# Fitting a Nanobody to a Helix, a Strand and a Proline Loop

A nucleotidyltransferase domain offers a binder a mixed surface. Helices present charged, polar and greasy side chains close together, strands present hydrophobic side chains and backbone groups that can hydrogen bond, and loops add a proline and glycines. A binder must bury the greasy parts without leaving charges or hydrogen-bonding groups unsatisfied. The question at each position is which need dominates.

The target is the Polymerase beta nucleotidyltransferase domain-containing protein from the Bacteroidota/Chlorobiota group. All structures and binding outcomes described here were computed, and none was measured.

Target sequence: MTKRKSEILSAITERLVKQFSPSKIYLFGSYAWGIPTKESDIDILILLSESIEPKARRAATAYKALRDFTDFPIDILVRTSEEFVPYSKVAATLHYKIANQGIVLYEE

Starting nanobody sequence: QVQLQESGGGLVQAGGSLRLSCAASGNTLSNAIMGWYRQAPGKEREFVAAINENGRSNYADSVKGRFTISRDNAKNTVYLQMNSLKPEDTAVYYCASLIDYYWGQGTQVTVSS

A model of the two together, with the target as the first chain:
Amino acid sequence: MTKRKSEILSAITERLVKQFSPSKIYLFGSYAWGIPTKESDIDILILLSESIEPKARRAATAYKALRDFTDFPIDILVRTSEEFVPYSKVAATLHYKIANQGIVLYEE
Amino acid sequence: QVQLQESGGGLVQAGGSLRLSCAASGNTLSNAIMGWYRQAPGKEREFVAAINENGRSNYADSVKGRFTISRDNAKNTVYLQMNSLKPEDTAVYYCASLIDYYWGQGTQVTVSS
Repeated sequence: MTKRKSEILSAITERLVKQFSPSKIYLFGSYAWGIPTKESDIDILILLSESIEPKARRAATAYKALRDFTDFPIDILVRTSEEFVPYSKVAATLHYKIANQGIVLYEE
Repeated sequence: QVQLQESGGGLVQAGGSLRLSCAASGNTLSNAIMGWYRQAPGKEREFVAAINENGRSNYADSVKGRFTISRDNAKNTVYLQMNSLKPEDTAVYYCASLIDYYWGQGTQVTVSS
């Protein structure tokens, strides 16, 4: 029996929660405000309260933690509140769209 | 293998209310992210609302405060309560299991002025 994409996404979400202890995880992109297709990527933003790592290191850690999940492509952003909250209030930014139209996959 | 069937559409006067239902068969929706989309004639399908497995909901700006998405996992059903309807809300409304890409056939909502 082939696992559904939604079941695989739930497992991915659980692993990211264990890896980062995030405050929130958003689904964004076509699934949140567009018309998804069967080929649509899954776009995820992981929101942390804080981090001592540079942005690129955080994303690499996320991709490494998920390397055994190969069923579909996932695009991952990892941001702290300091990085996310100011832009989430500025119209015409991606962070604004995510904060207002993103689908919450996880919240502490 | 999931089939989604919308119901509850119809003709309503501006300012009125309708409640759409989306019944699923073939599998449970309890862990699914469910959404409502709509398509007016000559326009692209657009996002209306979504609800996650924990009951958190998100809405398009154009419907915030007027529409409410909800779910009843025991009935394997998702609802869209539409209040304060405007002629601009006229569209075919589609229910979807977003991640698994299951779509219903749509239900027509027509709001007359």

Residues are numbered sequentially along each chain, not by an antibody scheme. On the target, Arg4, Lys5, Ser6 and Leu9 lie in or beside a helix, Ile103 and Val104 lie in a strand, and Ile35 and Pro36 lie in a loop. The nanobody meets them with its three binding loops, CDR1, CDR2 and CDR3, and with part of its framework. Each round tested swaps on the baseline, the best design so far.

## CDR1 and CDR2 across the helix and strand

The first round combined Leu29Ser in CDR1 with Arg56Ser in CDR2, and the pair was predicted to boost binding. Leu29 had made no steady contact, whereas Ser29 hydrogen bonded to the target's Ser6. Arg56 had packed on the target's Val104 and formed a salt bridge with its Glu107, but it also sat near the like charge of Lys24. Ser56 kept only the Val104 packing. Relief from that repulsion may have outweighed the lost salt bridge. Both swaps entered the baseline.

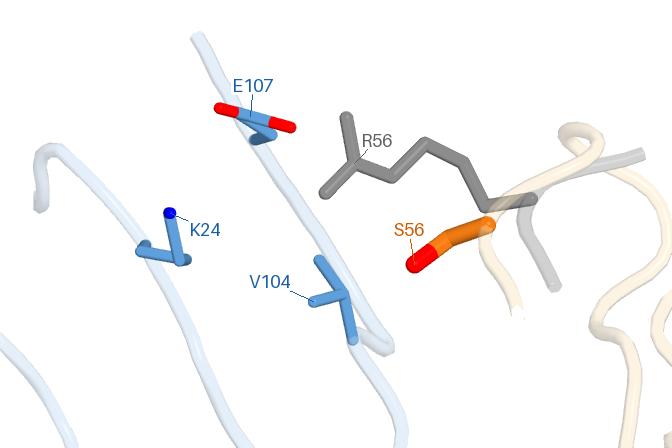
Arg56Ser near the target's Lys24, Val104 and Glu107, with the old side chain in gray, the new one in orange and the target's residues in blue. Each close-up shows one of several predicted models, with close polar atoms joined by dashes; the text goes by what most predictions agree on, which may be fewer bonds.

Next came Asn31Leu in CDR1, Asn52Ser in CDR2 and Leu98Thr in CDR3. Computed binding went up again, and all three were carried forward. Leu31 packed on the target's Arg4, which Asn31 had not steadily touched, and Thr98 packed on Pro36, where Leu98 had made only slight contact. Ser52 gave up Asn52's hydrogen bond to the backbone of Val104. Meanwhile, the binder's own backbone gained hydrogen bonds, from Asn27 and Ser29 to Arg4 and from Ala32 to Ser6. These gains probably repaid the loss at position 52, though the three swaps were not separated.

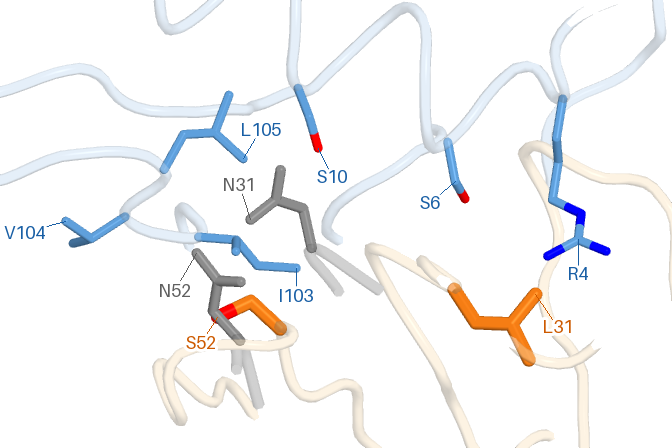
Asn52Ser and Asn31Leu, with the target's Arg4, Ser6, Ile103 and Val104 among the residues drawn.

## CDR3 between the helix and the proline loop

Two CDR3 swaps followed, Thr98Leu and Tyr101Gln, and together they were predicted to diminish binding. Leu98 left Pro36 and packed on the target's Ala32. Tyr101 had packed on Lys5, Thr37 and Lys38 and hydrogen bonded to Tyr31 and the backbone of Thr37, while Gln101 packed only on Pro36. In CDR1, Leu31 lost its packing on Arg4, and the binder's Ala32 lost its backbone hydrogen bond to Ser6. The round could not say which swap was responsible, and the baseline stood.

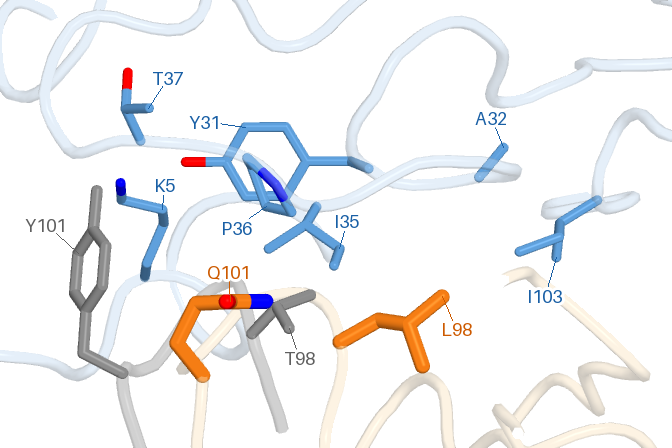
Tyr101Gln and Thr98Leu beside the target's Lys5, Tyr31, Pro36 and Thr37.

The following round paired Ser56Met in CDR2 with Asp100Trp in CDR3. The prediction was a large loss of binding, without a reliable placement for the variant, so the baseline was kept. In that baseline, Ser56 packed on Val104 and hydrogen bonded to its backbone. Asp100 packed on Arg4 and Ser6, and it hydrogen bonded to Ser6 and to the backbone of Lys5 and Ser6. Tryptophan is bulky and uncharged, so it was probably a poor substitute for a small acid beside Arg4, although Ser56Met may have contributed.

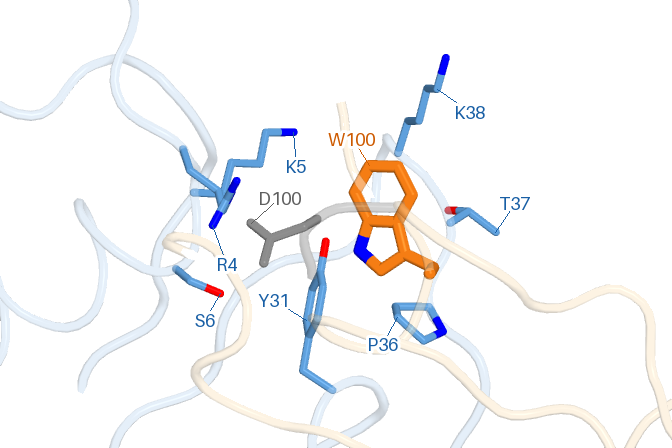
Asp100Trp laid onto the earlier design's pose, near the target's Arg4, Lys5 and Ser6.

## CDR2 along the strand

Ser30Arg in CDR1 and Asn58Leu in CDR2 were tried together and predicted to be very harmful. The baseline was unchanged. Arg30 did find partners, packing on the target's Glu7 and hydrogen bonding to Ser10. Asn58, however, had hydrogen bonded to the backbone of the target's Ala32 and Gln101, and Leu58 only packed on Gln101 and Ile103. A greasy side chain cannot replace an amide's hydrogen bonds, which is a likely part of the loss. Asn54 and Asp61 of the binder also lost hydrogen bonds, to the backbone of Val104 and to Gln101.

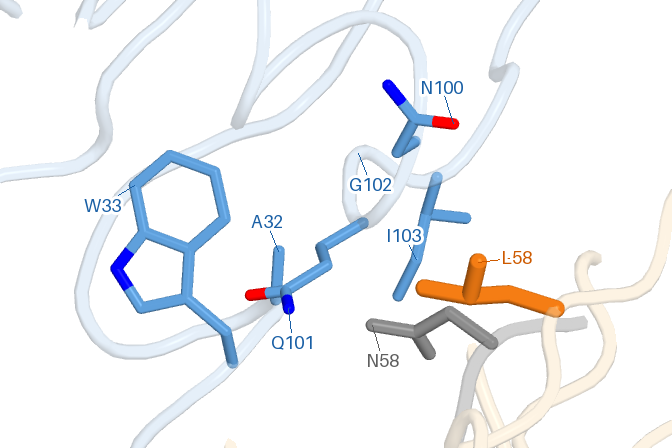
Asn58Leu near the target's Ala32, Gln101, Gly102 and Ile103.

Position 58 changed again in the next round, as Asn58Trp, alongside Tyr101Ser in CDR3. Computed binding went down sharply and the model could not place the variant with confidence, so neither swap was retained. The hydrogen bonds of Asn58 and the wide contacts of Tyr101 were both at stake. Tryptophan's size and missing amide offer a plausible explanation at position 58, but the effect of Ser101 was not isolated.

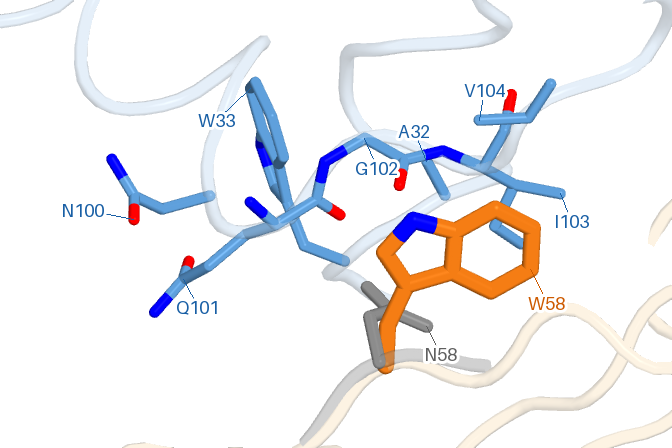
Asn58Trp laid onto the earlier design's pose, near the target's Ala32, Gln101 and Ile103.

A triple swap then joined Ser29Ala in CDR1 to Ser56Val and Asn58Gln in CDR2. It was predicted to diminish binding greatly, leaving the baseline in place. Ala29 lost a backbone hydrogen bond to Arg4, and Val56 kept its packing on Val104 but not its hydrogen bond. Gln58 retained the amide on a longer side chain, yet it bonded to the backbone of the target's Ala99 instead of Ala32 and Gln101. That extra length may have spoiled the fit, though three changes share the result.

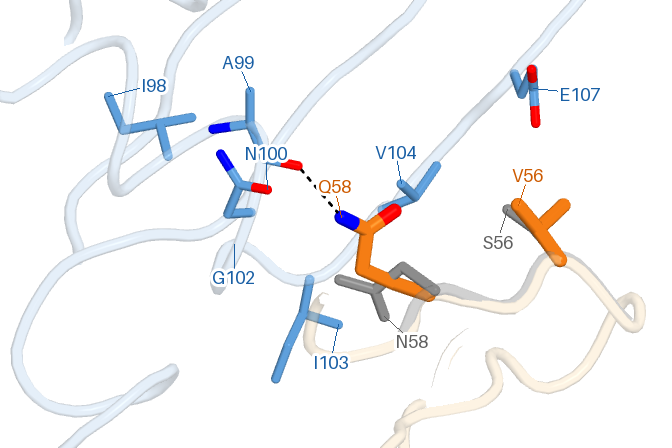
Asn58Gln and Ser56Val, with the old binder laid onto the new pose, near the target's Ala99, Gly102, Ile103 and Val104.

## The inner faces of CDR1 and CDR3

Ile33Leu in CDR1 and Ser97Arg in CDR3 came next, and the combination was predicted to be harmful. The baseline remained. Ile33 had packed on the target's Leu27 and Ile103, while Leu33 packed on Leu9, Leu27 and Tyr31. Arg97 packed on Ser6, which Ser97 had only brushed. Backbone hydrogen bonds from Asn27 and Ser29 to Arg4, and from Ser30 to Ser6, disappeared. A new positive charge in a region holding Arg4 and Lys5 may have been unwelcome, but the leucine was not tested alone.

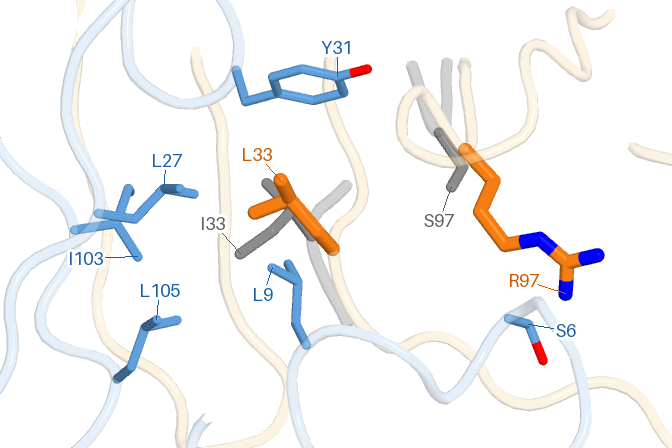
Ile33Leu and Ser97Arg near the target's Ser6, Leu9, Leu27 and Ile103.

With Ser56Asn in CDR2 and Tyr101Leu in CDR3, computed binding went down, and the baseline held. Asn56 preserved both the packing on Val104 and the hydrogen bond to its backbone. Leu101 still packed on Thr37 and Lys38 and added Pro36, but lost Tyr101's contact with Lys5 and its hydrogen bonds. Elsewhere, contacts were both gained and lost, and they do not settle why the pair fell.

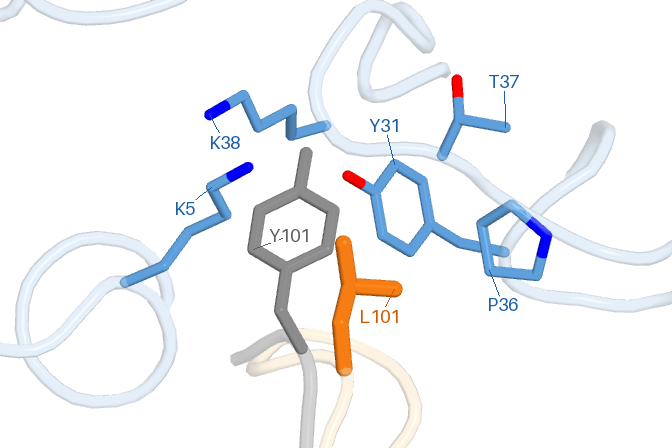
Tyr101Leu near the target's Lys5, Tyr31, Pro36, Thr37 and Lys38.

The next pair was Asn54Thr in CDR2 and Asp100Asn in CDR3, for which a large drop in binding was predicted. Neither was kept. Thr54 lost Asn54's hydrogen bond to the backbone of Val104. Asn100, close to aspartate in size but neutral, made only faint contact with Arg4, Lys5 and Ser6, where Asp100 had packed and hydrogen bonded. Losing the negative charge beside Arg4 probably mattered, with Thr54 a possible accomplice.

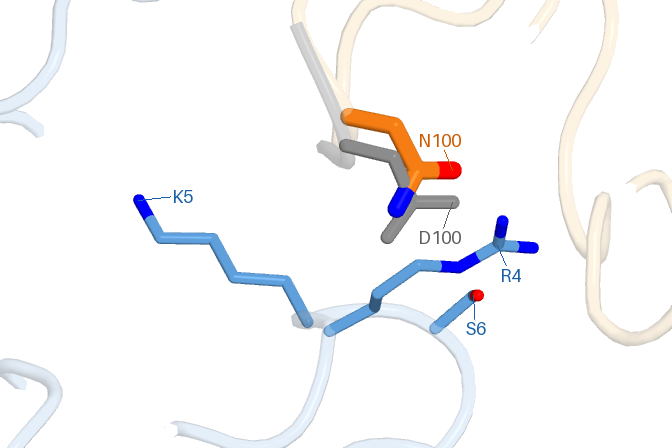
Asp100Asn near the target's Arg4, Lys5 and Ser6.

## Position 101 and its CDR1 partners

Thr28Ala in CDR1 and a second trial of Tyr101Gln proved harmless by prediction: binding was about level, and the baseline was not replaced. Residue 28 touched Arg4 only lightly before and after. Gln101 gave up nearly all of Tyr101's contacts, keeping a faint one with Lys38, while Asn54 gained a hydrogen bond to the backbone of Leu105. The tyrosine's many contacts may therefore have been worth little overall.

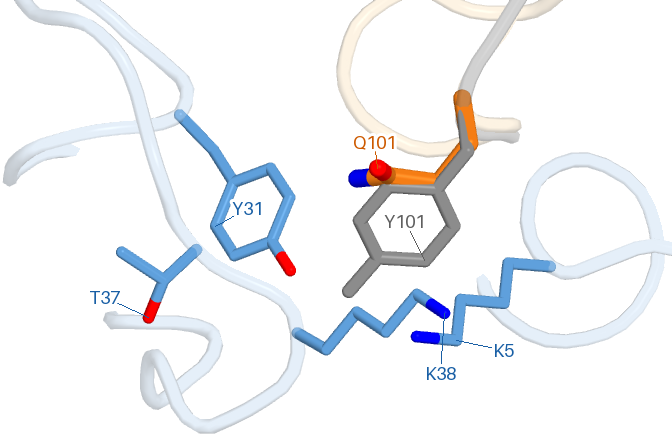
Tyr101Gln near the target's Lys5, Tyr31, Thr37 and Lys38.

Ala32Leu in CDR1 was then paired with Tyr101Asp in CDR3. This pair was predicted to be helpful, and both swaps joined the baseline. Leu32 kept the backbone hydrogen bond to Ser6 and the packing there, and extended onto the target's Leu9. Asp101 had no steady contact at all. The larger greasy side chain against Leu9 is a reasonable source of the gain, but the share owed to Asp101 is unknown.

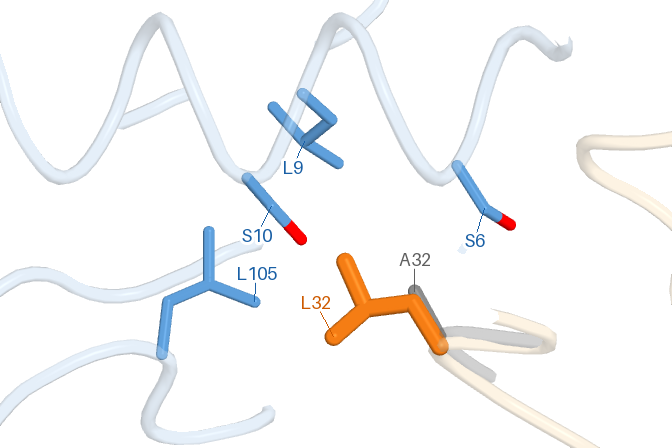
Ala32Leu near the target's Ser6, Leu9, Ser10 and Leu105.

## Positions 32, 56 and 100

Leu32Tyr in CDR1 and Asp100Gly in CDR3 were predicted to be severely harmful when combined, again without a trustworthy pose. The baseline survived. Tyrosine replaced the leucine that packed on Ser6 and Leu9, and glycine removed the acidic side chain facing Arg4 and Ser6. The loss of that acid is a probable contributor. Whether Tyr32 was harmful by itself cannot be told.

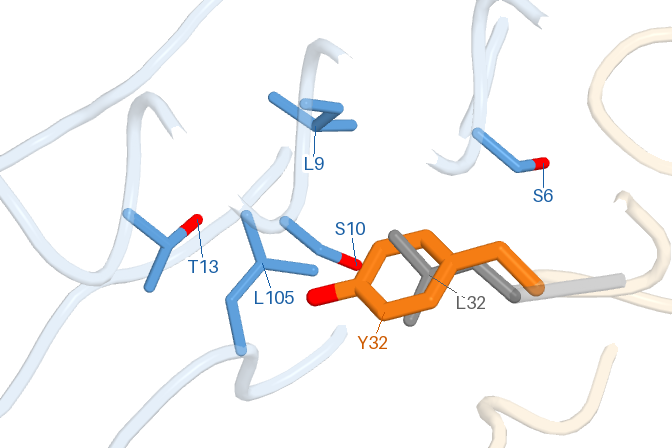
Leu32Tyr laid onto the earlier design's pose, near the target's Ser6, Leu9 and Leu105.

Asp100Trp returned in the following round, this time with Ser56Ala in CDR2. Computed binding went down by a large margin, no dependable pose emerged, and the baseline did not change. Alanine is small but cannot make Ser56's side-chain hydrogen bond to the backbone of Val104. At position 100, bulk without charge again seems a likely problem.

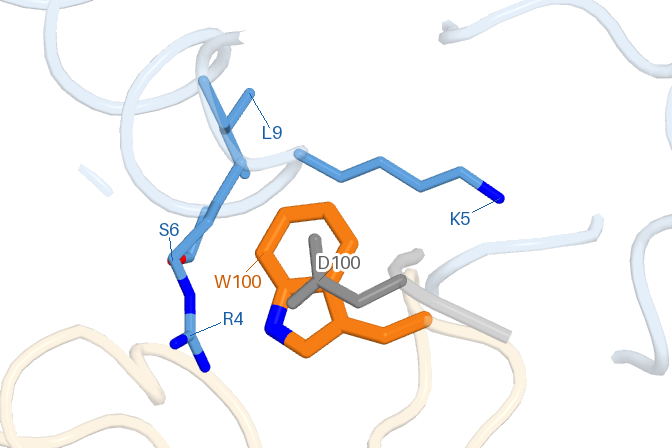
Asp100Trp near the target's Arg4, Lys5, Ser6 and Leu9.

## CDR2 and the tip of CDR3

Ser56Thr in CDR2 joined Tyr102Phe in CDR3, and the result was a large predicted loss. The baseline was retained. Thr56 still packed on Val104 but lost the hydrogen bond to its backbone. Phe102, which lacks tyrosine's hydroxyl, packed on Arg4 just as Tyr102 had. Leu31's packing on Arg4 and Leu32's backbone hydrogen bond to Ser6 also vanished. The missing bond at position 56 may be part of the cause, but the contacts do not fully explain so large a fall.

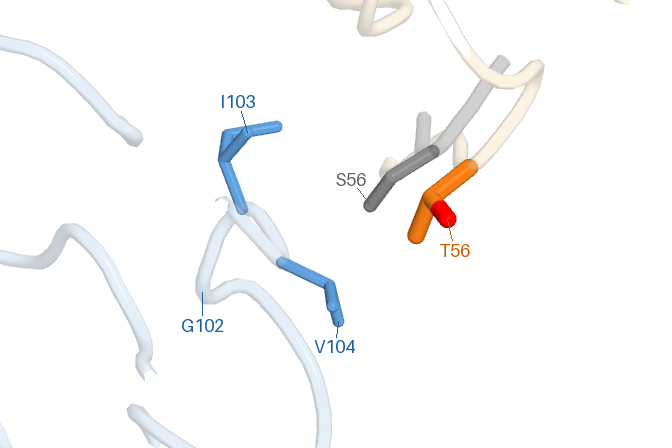
Ser56Thr near the target's Gly102, Ile103 and Val104.

Tyr59Arg in CDR2 and Ile99Asp in CDR3 were predicted to diminish binding strongly, so both were dropped. Arg59 kept the backbone hydrogen bond to Gln101. Ile99 had packed on Lys5 and the target's Tyr31, whereas Asp99 packed only on Ser6. A charged side chain was probably a poor replacement for a greasy one here.

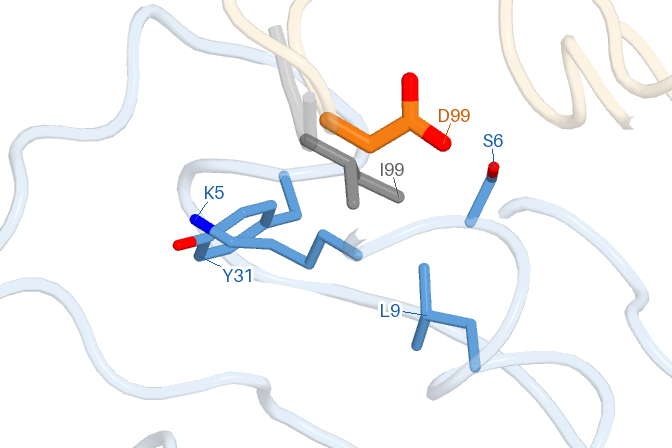
Ile99Asp near the target's Lys5, Ser6, Leu9 and Tyr31.

Ser30Gly in CDR1 and Ile99Thr in CDR3 made up the next round, and they too were predicted to be harmful, though less severely. The baseline stayed. Gly30 only grazed Glu7, on which Ser30 had packed. Thr99 held on to Lys5 and gained Ser6 but lost Tyr31. Threonine's smaller greasy surface may account for some of the decline.

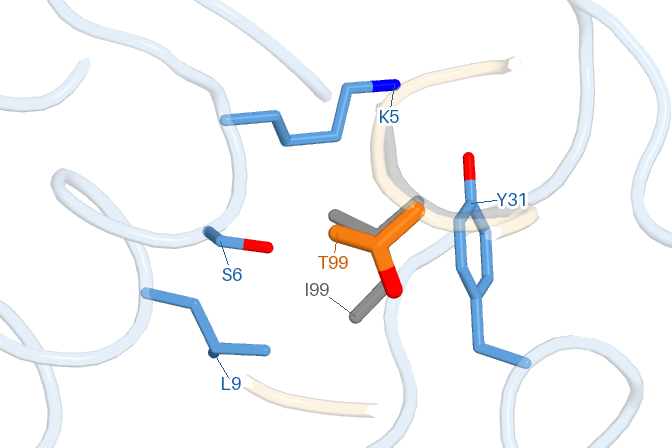
Ile99Thr near the target's Lys5, Ser6, Leu9 and Tyr31.

## The complete interface

The best design overall was the baseline set by Ala32Leu and Tyr101Asp. Its predicted binding was far better than the starting design's, and its interface was modelled with confidence.

Final nanobody sequence: QVQLQESGGGLVQAGGSLRLSCAASGNTSSLLIMGWYRQAPGKEREFVAAISENGSSNYADSVKGRFTISRDNAKNTVYLQMNSLKPEDTAVYYCASTIDDYWGQGTQVTVSS

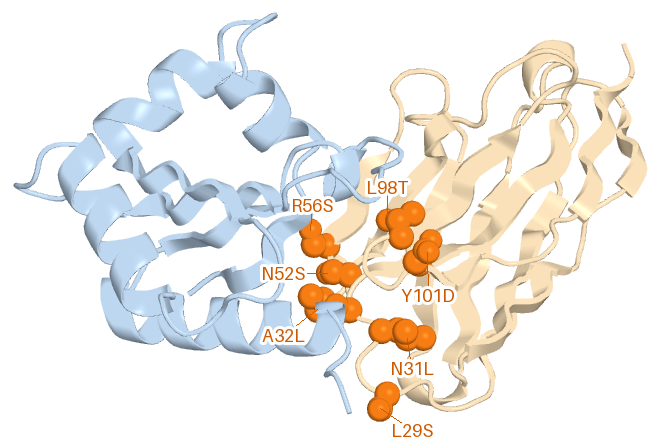
The whole final complex, with the target in pale blue, the binder in pale orange and the side chains that differ from the start as orange spheres.

## What this target wants from a binder

The predictions favor a small acid at position 100, facing the target's Arg4, Lys5 and Ser6. Tryptophan, asparagine and glycine there all coincided with large losses, though always beside another swap. They also favor asparagine at position 58, where its side chain reaches the backbone of the target's Ala32 and Gln101. Leucine, tryptophan and glutamine all fared far worse, again in company.

Position 56 appears to suit a small polar residue that can hydrogen bond to the backbone of Val104. Serine served best, and no replacement for it helped, but every test included another change. Position 99 calls for a greasy side chain against Lys5 and Tyr31, and both aspartate and threonine accompanied losses.

In CDR1, leucines at 31 and 32 suit Arg4 and the Ser6–Leu9 surface, while the binder's backbone bonds to Arg4 and Ser6. Position 101 looks more tolerant, since tyrosine's contacts could be lost without a predicted penalty in some pairs. Threonine at 98 is favored more tentatively, for its packing on Pro36. What the predictions advise against is removing the acid at 100, replacing the amide at 58, or placing a charge at 99; adding a positive charge at 97 is a weaker concern.